The target is a DksA C4-type domain-containing protein from Methylophaga.

Target sequence: MKASQTARLKLRCPIALGREHNITIPDGWFNLVFEMCEQIEDIAQQINLKKRQRMFLPRIVFIEEHMGRISCDVINSNQDIADIIKKAQMDSVKRCMYCGDTANQFRQGRYLVTCCAKHRRGILG

Starting antibody Fv, with VH and VL each numbered sequentially: VH: QVQLVQSGAEVKKPGASVKVSCKAFGYTDTFGYIHWVRQAPGQGLEWVGWISLRSGDSRYAQKFQGRVTMTRDTSISTAYMELSRLRSDDTAVYYCARPREFHRSIFGSWGQGTMVTVSS VL: DIQMTQSPSSVSASVGDRVTIACQASQYIDTSLNWYQQRPGKAPQLLIYKASNLQSGVPSRFSGSGSGTDFTLTINSLQPEDFATYYCQQGWKAPWTFGGGTKLEIK

Here is the predicted structure of the unmutated complex.
């Protein structure tokens, strides 16, 4: 993920990404991750308006690729956030890790990758 | 596909209250928020507030704070908006809307609208 | 609150024409701008979300662009069913606010 993308994401998500976190994702998934994070931030902002609940604000700990899909961990999560993450994971198995175009999962050695036909040929080399 | 069906038109006098319902039909395996948006005759769109169907938690636009109450009945997949101390400038079509997927800021599906007329 | 300004407030055009509608936010909203179409007597319908993404079922003659504060909806080769009112709406920060609308009329 590019430094400019990291800066843009932190600007959008001052609560959800306001503490120490680690984001390591393929470039092709930036838009998916951005949308996931802003939905989580929207929930965090709502909770923040309720003064007595500020200590329980959702915080993203990490976002990474695992077996060809998005993996995300959130402290002080809830069911709405869990549903948001699940949707992003389900979408990520259909989007190329390298360019974001429509893609499929396939096996590369002992792990799964998600890429379009064009980028699959590049991997097999 | 989600279909939202609202209650019928209402005519009220100033000072009264109105309660509009919004029932969700179809495939709704995710619970989210129901928005309420109104449109006065010949005018633009104005967000009134939202309610979480899961928690019942709600947020209202400042203009309506103290006069609007949003509730829900999860057993019949129905959200309600009640507006009290009605005045003539509350005359509008009131729409309910659901987010596109989980995007609380994108109004993906809309009900047909409920005309509320406030006249003396 | 984020204020949304649309221009023009109305436009007359013919079938086949290209029409451009502008929307400006009072502050930075990245690409968090949505467009809705409202035909007379009907509820609004989502047309474009996040500045440039077409909602499912929306014809490709519709397109959106912009980021930051300035956004554009473009309709290429107008069809009879496109004569409606168009609203922009920011999705950056609640309360969710709408532009004043642009009424597209047949010439």
């Amino acid at each position: 993920m590019k430094a400019s993308q990291t800066a843009r994401l932190k600007l959008r998500c001052p609560i959800a990404l306001g503490r120490e976190h680690n984001i390591t994702i393929p470039d092709g998934w930036f838009n998916l991750v951005f949308e996931m994070c802003e939905q989580i931030e929207d929930i965090a902002q709502q909770i923040n308006l309720k003064k007595r609940q500020r200590m329980f604000l959702p915080r993203i700990v990490f976002i990474e690729e695992h077996m060809g899909r998005i993996s995300c961990d959130v402290i002080n999560s809830n069911q709405d956030i869990a549903d948001i993450i699940k949707k992003a994971q389900m979408d990520s198995v259909k989007r190329c890790m390298y360019c974001g175009d429509t893609a499929n999962q396939f096996r590369q050695g002992r792990y799964l990758v998600t890429c379009c036909a064009k980028h699959r040929r590049g991997i097999l080399g | 596909q989600v279909q939202l069906v609202q209650s019928g038109a209402e005519v009220k006098k100033p000072g009264a209250s109105v309660k509009v319902s919004c029932k969700a039909f179809g495939y709704t395996d995710t619970f989210g928020y129901i928005h309420w948006v109104r449109q006065a005759p010949g005018q633009g769109l104005e967000w009134v507030g939202w309610i979480s169907l899961r928690s019942g938690d709600s947020r209202y636009a400042q203009k309506f704070q103290g006069r609007v109450t949003m509730t829900r009945d999860t057993s019949i997949s129905t959200a309600y908006m009640e507006l009290s101390r009605l005045r003539s400038d509350d005359t509008a079509v009131y729409y309910c809307a659901r987010p596109r997927e989980f995007h609380r800021s994108i109004f993906g599906s809309w009900g047909q609208g409920t005309m509320v007329t406030v006249s003396s | 609150d984020i204020q949304m300004t649309q221009s023009p407030s109305s436009v007359s055009a013919s079938v086949g024409d290209r029409v451009t509608i502008a929307c400006q936010a009072s502050q930075y909203i990245d690409t968090s701008l949505n467009w809705y179409q409202q035909r007379p007597g009907k509820a609004p319908q989502l047309l474009i979300y996040k500045a440039s993404n077409l909602q499912s079922g929306v014809p490709s003659r519709f397109s959106g662009s912009g980021s930051g504060t300035d956004f554009t909806l473009t309709i290429n080769s107008l069809q009879p069913e496109d004569f409606a009112t168009y609203y922009c709406q920011q999705g950056w920060k609640a309360p969710w606010t709408f532009g004043g609308g642009t009424k597209l009329e047949i010439k």

All structures and outcomes here come from comparing computed models, and none is measured.

## Step 1

VL Y28D replaces a tyrosine resting on target Leu11, and VL S32R a serine grazing target Arg12 and Glu38. Against the starting design, the variant loses heavily on predicted affinity. No reliable pose emerges; aspartate probably makes a poor partner for leucine. The start remains the working design.

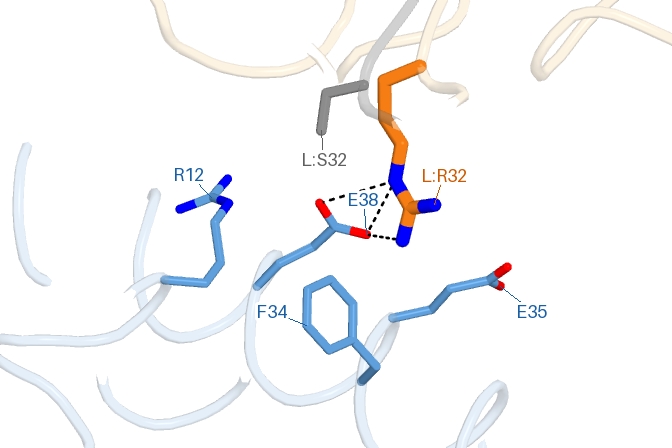
VL S32R near target Arg12 and Glu38, with the old side chain gray, the new orange and target residues blue. These views use one predicted model apiece and draw its polar contacts as dashes; the text goes by what most predictions agree on, which may be fewer bonds.

## Step 2

VH F102G removes a ring lying against target Asp83, Ile84 and Lys87, while VL T31N alters a marginal contact with target Arg8. In a word, the prediction is worse, and by far. The model cannot place the binder confidently, plausibly because glycine leaves a cavity.

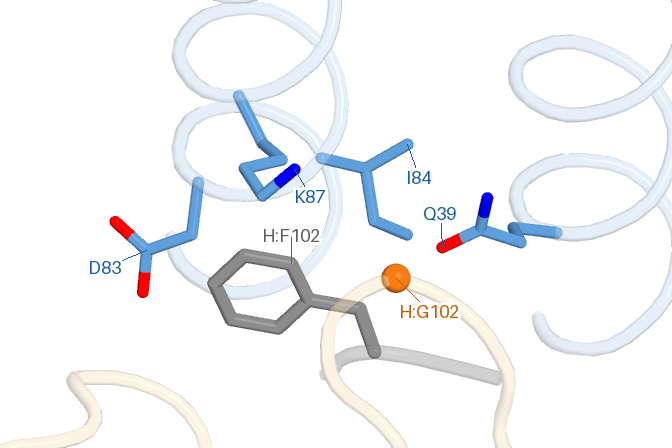
VH F102G overlaid on the earlier pose, beside target Asp83, Ile84 and Lys87.

## Step 3

VH F102S replaces the same ring, and VH R54H an arginine that touches target Gln79 and pairs with Asp80 and Asp83. Carrying both, the binder is expected to attach far less firmly. Its pose is uncertain, but lost charge and lost packing could each contribute.

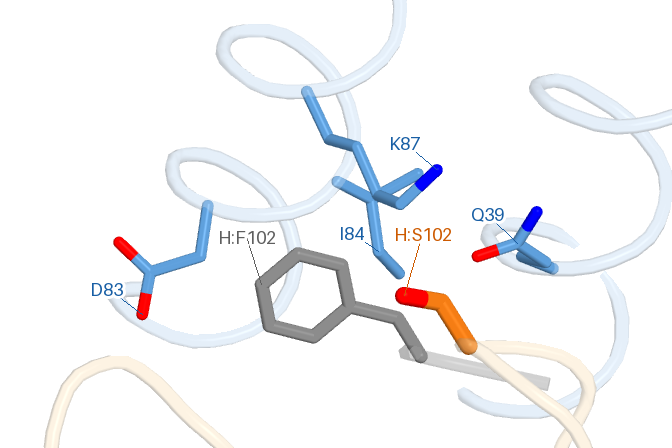
VH F102S among target Gln39, Asp83, Ile84 and Lys87.

## Step 4

VH R54G removes that salt-bridging arginine, and VH F102Y adds a hydroxyl to the ring on target Ile84. Next to the working design, the variant is predicted to bind far worse. The tyrosine still packs and hydrogen-bonds to target Asp80, but the glycine finds no lasting partner. The missing salt bridges may outweigh any gain.

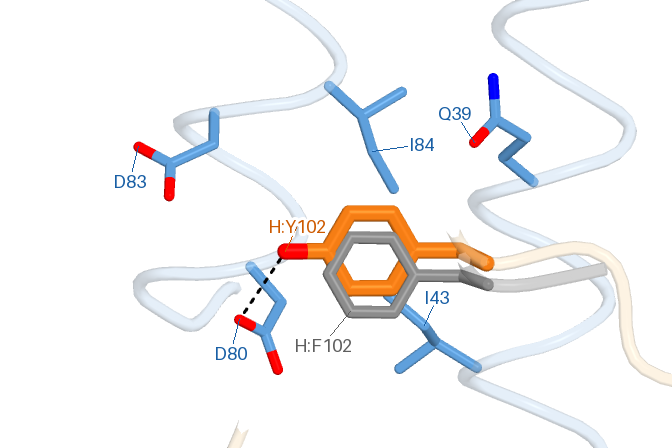
VH F102Y near target Gln39, Asp80 and Ile84, with the old binder overlaid on the new pose.

## Step 5

VL G91I and W92R both face target Arg12, which the glycine skims and the tryptophan holds through packing and a backbone hydrogen bond. The variant loses badly to the working design on computed affinity. No dependable pose results, though arginine facing arginine suggests repulsion.

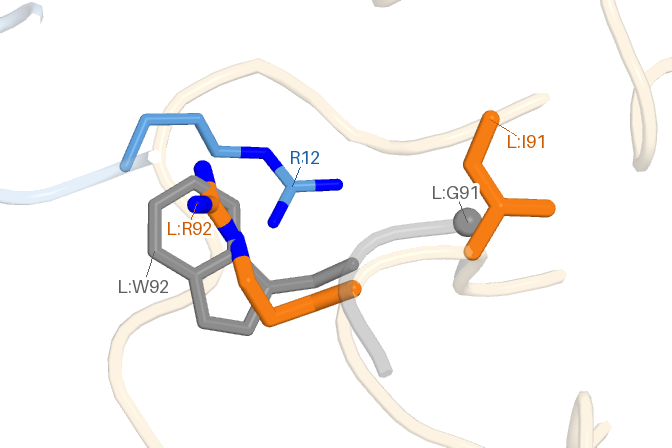
VL G91I and W92R overlaid on the earlier pose at target Arg12.

## Step 6

VH H103P replaces a histidine that touches target Glu35 and hydrogen-bonds to Gln39; VL W92Y shrinks the ring on target Arg12. Summed up, the prediction is much worse. Placement is unresolved, but proline cannot donate a hydrogen bond and may distort the loop.

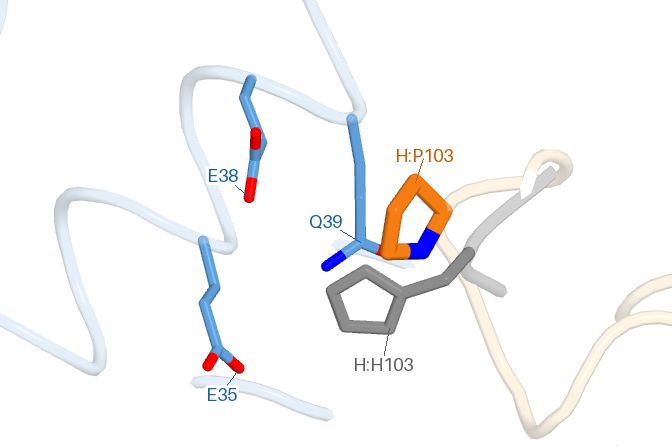
VH H103P overlaid on the earlier pose, near target Glu35, Glu38 and Gln39.

## Step 7

VH E101R reverses a charge paired with target Lys87. VH R104K shortens a residue that contacts target Ile43 and hydrogen-bonds to the Asp42 backbone. With these changes, modelled attachment is far less firm. The geometry is unclear, though repulsion from target Lys87 is a possible cause.

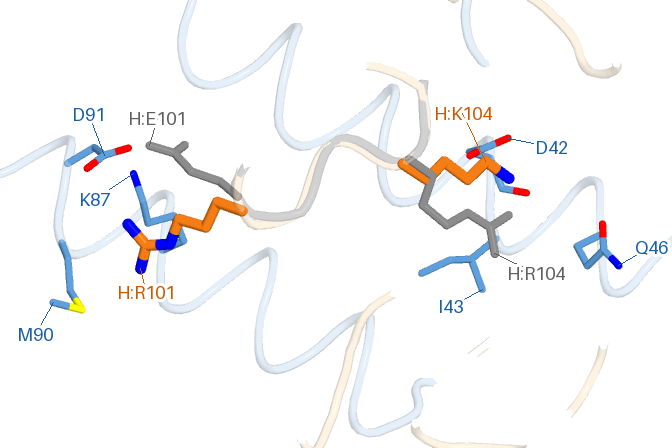
VH E101R and R104K overlaid on the earlier pose, with target Asp42, Ile43 and Lys87.

## Step 8

VH W50K takes an aromatic ring off target Gln46, and VL G91W adds one where glycine just reaches target Arg12. Predicted binding is far worse than the working design's. No convincing complex forms; lost packing or crowding could be responsible.

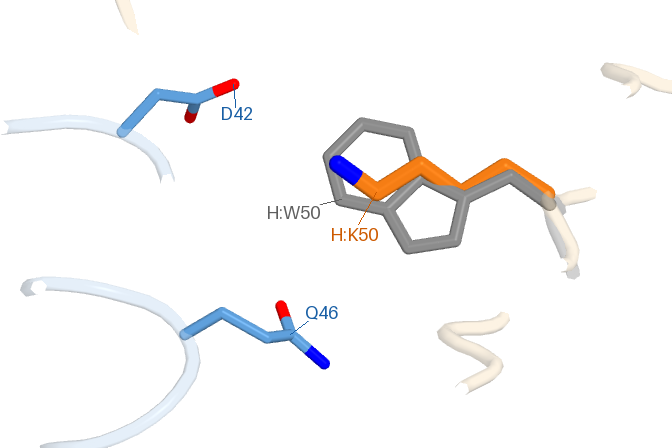
VH W50K overlaid on the earlier pose, beside target Asp42 and Gln46.

## Step 9

VH S58T changes a serine brushing target Gln46, and VH R59H an arginine lying against target Gln46 and Leu49. Against the working design, the variant wins on predicted affinity. The threonine lightly meets target Lys50 and the histidine stays on Leu49, which hardly explains the gain. Both changes carry forward.

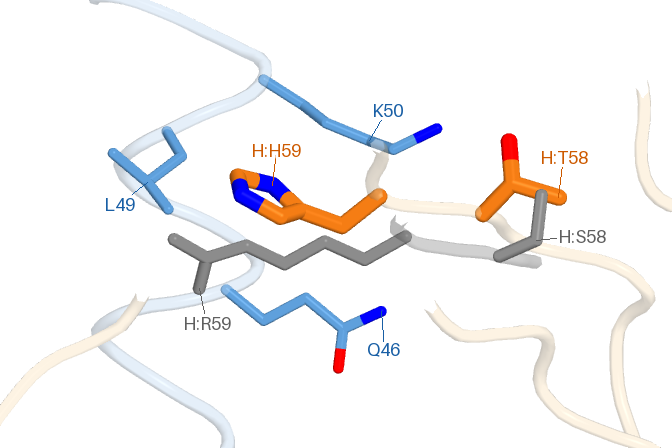
VH S58T and R59H near target Gln46, Leu49 and Lys50.

## Step 10

VH Y33F strips the hydroxyl from a tyrosine hydrogen-bonded to target Gln46, and VH S105R enlarges a serine skimming target Asp42. My one-word reading of the prediction is worse. The arginine pairs with target Glu38 and Asp42 but sits close to Arg12, while VH Arg54 loses target Asp80. Repulsion and lost contacts probably offset the new salt bridges.

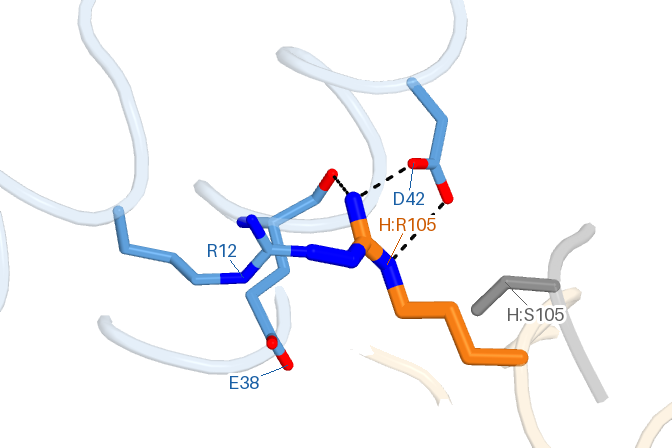
VH S105R among target Arg12, Glu38 and Asp42.

## Step 11

VH R54K swaps the arginine bridging target Asp80 and Asp83, and VL W92G removes the ring covering target Leu11 and Arg12. Carrying them, the binder is expected to hold far less firmly. The lysine reaches only target Asp83, and the glycine backbone hydrogen-bonds to target Gln45, apparently too little compensation.

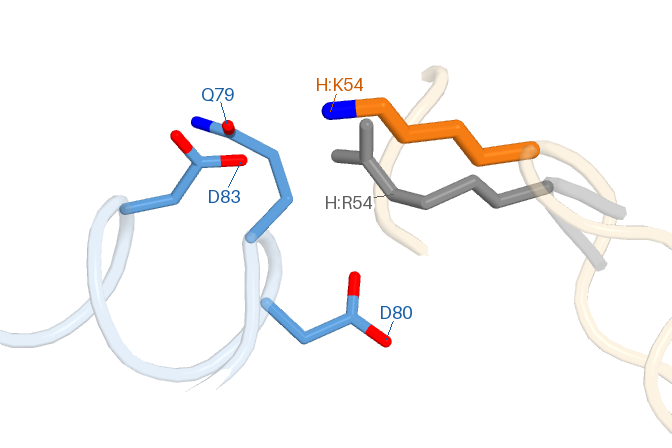
VH R54K beside target Gln79, Asp80 and Asp83.

## Step 12

VH D57Y replaces an aspartate now in faint contact with target Gln46, and VH H103R the histidine on target Glu35 and Gln39. Beside the working design, the variant binds far worse in the model. Without a trustworthy pose, I can only suspect that the larger side chains fit poorly.

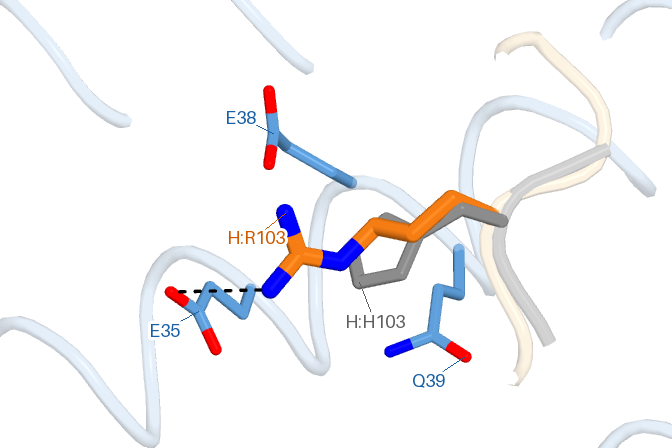
VH H103R near target Glu35, Glu38 and Gln39.

## Step 13

VL D30L removes an aspartate paired with target Arg8, and VL S32V a serine at the edge of target Arg12 and Glu38. On computed affinity, the variant loses by a wide margin. Its placement is doubtful; nonpolar side chains likely suit this charged patch poorly.

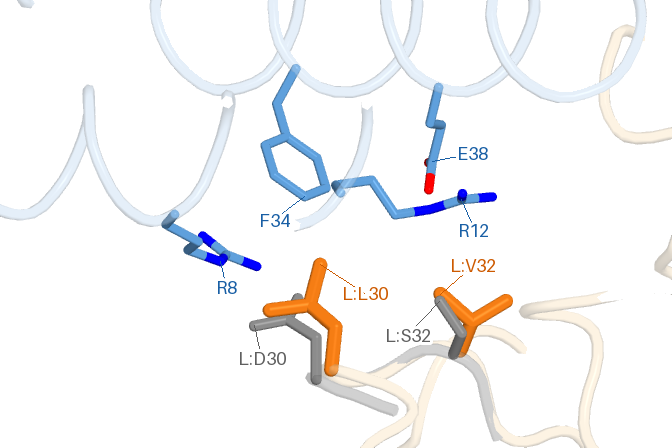
VL D30L and S32V overlaid on the earlier pose, with target Arg8, Arg12 and Glu38.

## Step 14

VH H59R restores arginine where histidine meets target Leu49, and VH H103Y replaces the histidine bonded to target Gln39. In a word, the prediction is worse. The arginine keeps its predecessor's contact, while the tyrosine hydrogen-bonds to target Glu38 instead of Gln39. That switch may be the cost, though it is not isolated.

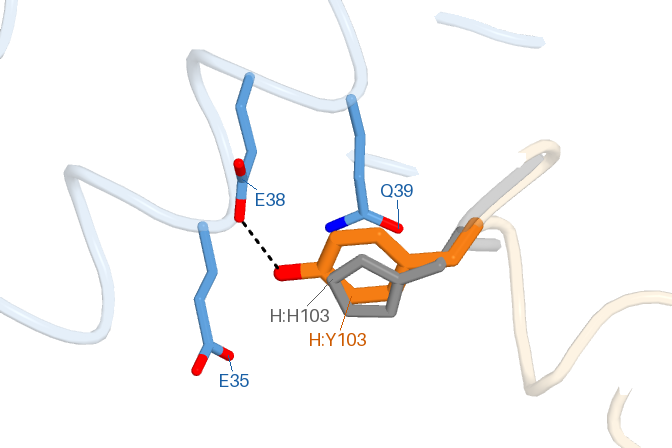
VH H103Y beside target Glu35, Glu38 and Gln39.

## Step 15

VH R104Y replaces an arginine now touching target Ile43 and paired with Asp80; VL Y28F trims the ring on target Leu11. Carrying both, the binder is predicted to attach more firmly. The new tyrosine lies against target Ile43 and Ile84, and the phenylalanine keeps Leu11. Nonpolar packing may outweigh the salt bridges lost here and elsewhere. Both changes join the working design.

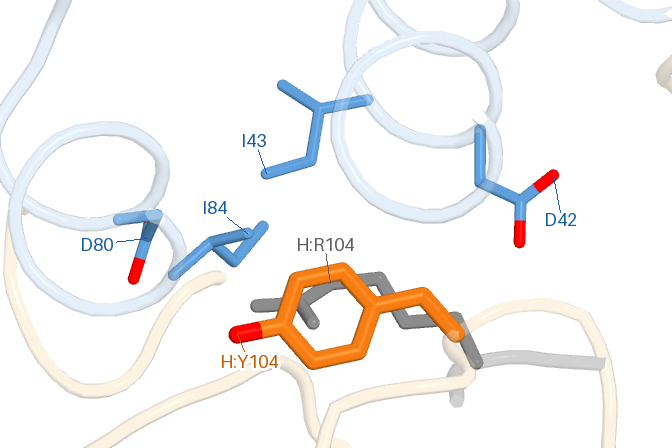
VH R104Y among target Asp42, Ile43, Asp80 and Ile84.

## Step 16

VH G32E adds an acid where glycine grazes target Asp80, and VH F102T removes the ring spanning target Gln39, Asp83, Ile84 and Lys87. Next to the working design, predicted binding is worse. The glutamate has no stable partner, and the threonine only hydrogen-bonds to target Gln39, probably a poor trade for broad packing.

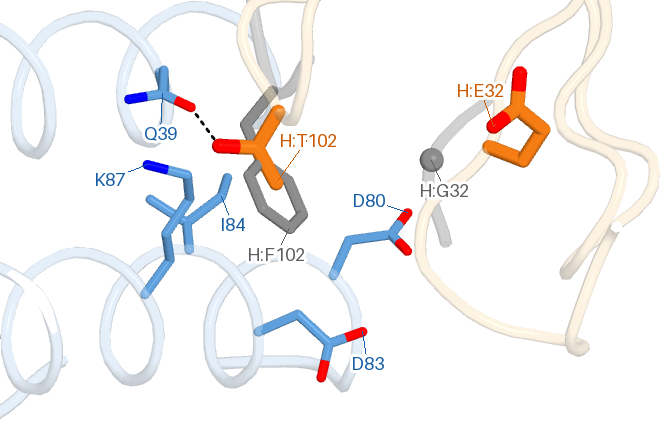
VH G32E and F102T with target Gln39, Asp80 and Ile84.

## Step 17

VH H59R replaces a histidine now against target Gln46, Ile47 and Lys50, and VH Y104L the tyrosine on target Ile43 and Ile84. Against the working design, the variant wins on predicted affinity. The arginine retains a hydrogen bond to the target Gln46 backbone, and the leucine rests on Asp42 and Gln46. VH Phe31 gains target Ile43 and Asp80, and VH Arg54 regains its Asp80 salt bridge, perhaps because leucine leaves more room. Both changes stay.

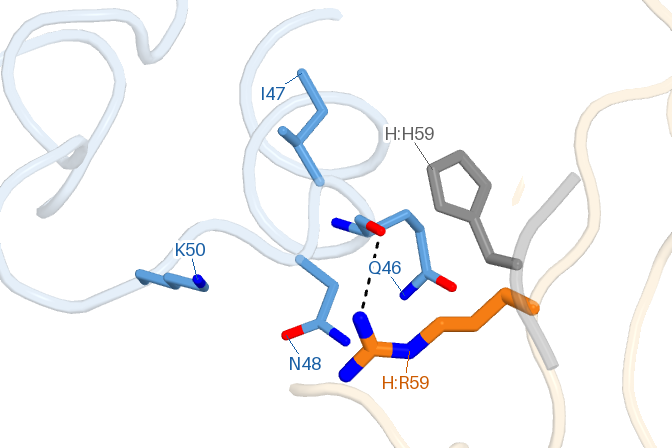
VH H59R near target Gln46, Ile47 and Lys50.

## What the target wants

The best design comes from step 17 and is predicted to bind far better than the start. Its net changes are VH S58T, VH R104L and VL Y28F.

Final sequence: VH: QVQLVQSGAEVKKPGASVKVSCKAFGYTDTFGYIHWVRQAPGQGLEWVGWISLRSGDTRYAQKFQGRVTMTRDTSISTAYMELSRLRSDDTAVYYCARPREFHLSIFGSWGQGTMVTVSS VL: DIQMTQSPSSVSASVGDRVTIACQASQFIDTSLNWYQQRPGKAPQLLIYKASNLQSGVPSRFSGSGSGTDFTLTINSLQPEDFATYYCQQGWKAPWTFGGGTKLEIK

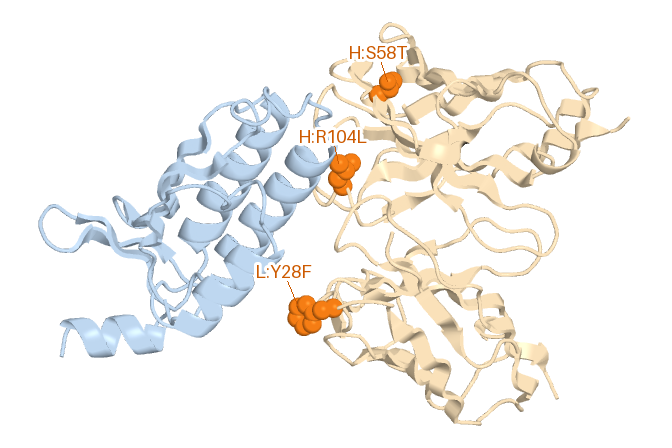
The final complex, with the target pale blue, the binder pale orange and changed side chains as orange spheres.

Every step pairs its changes, so individual preferences are inferences. The predictions favor aromatic packing: VH Phe102 on target Ile84 and its neighbors, VH Trp50 on target Gln46, VL Trp92 on target Leu11 and Arg12, and VL Phe28 on target Leu11. They also favor matched polar partners: VH Arg54 for target Asp80 and Asp83, VH His103 for target Glu35 and Gln39, and VL Asp30 for target Arg8. VH position 104 fares best with an uncharged packing residue, while VH 59 accommodates arginine or histidine.

The predictions argue against shrinking VH Phe102 or VL Trp92, replacing those polar partners, enlarging VL Gly91, or bringing positive charge close to target Arg12.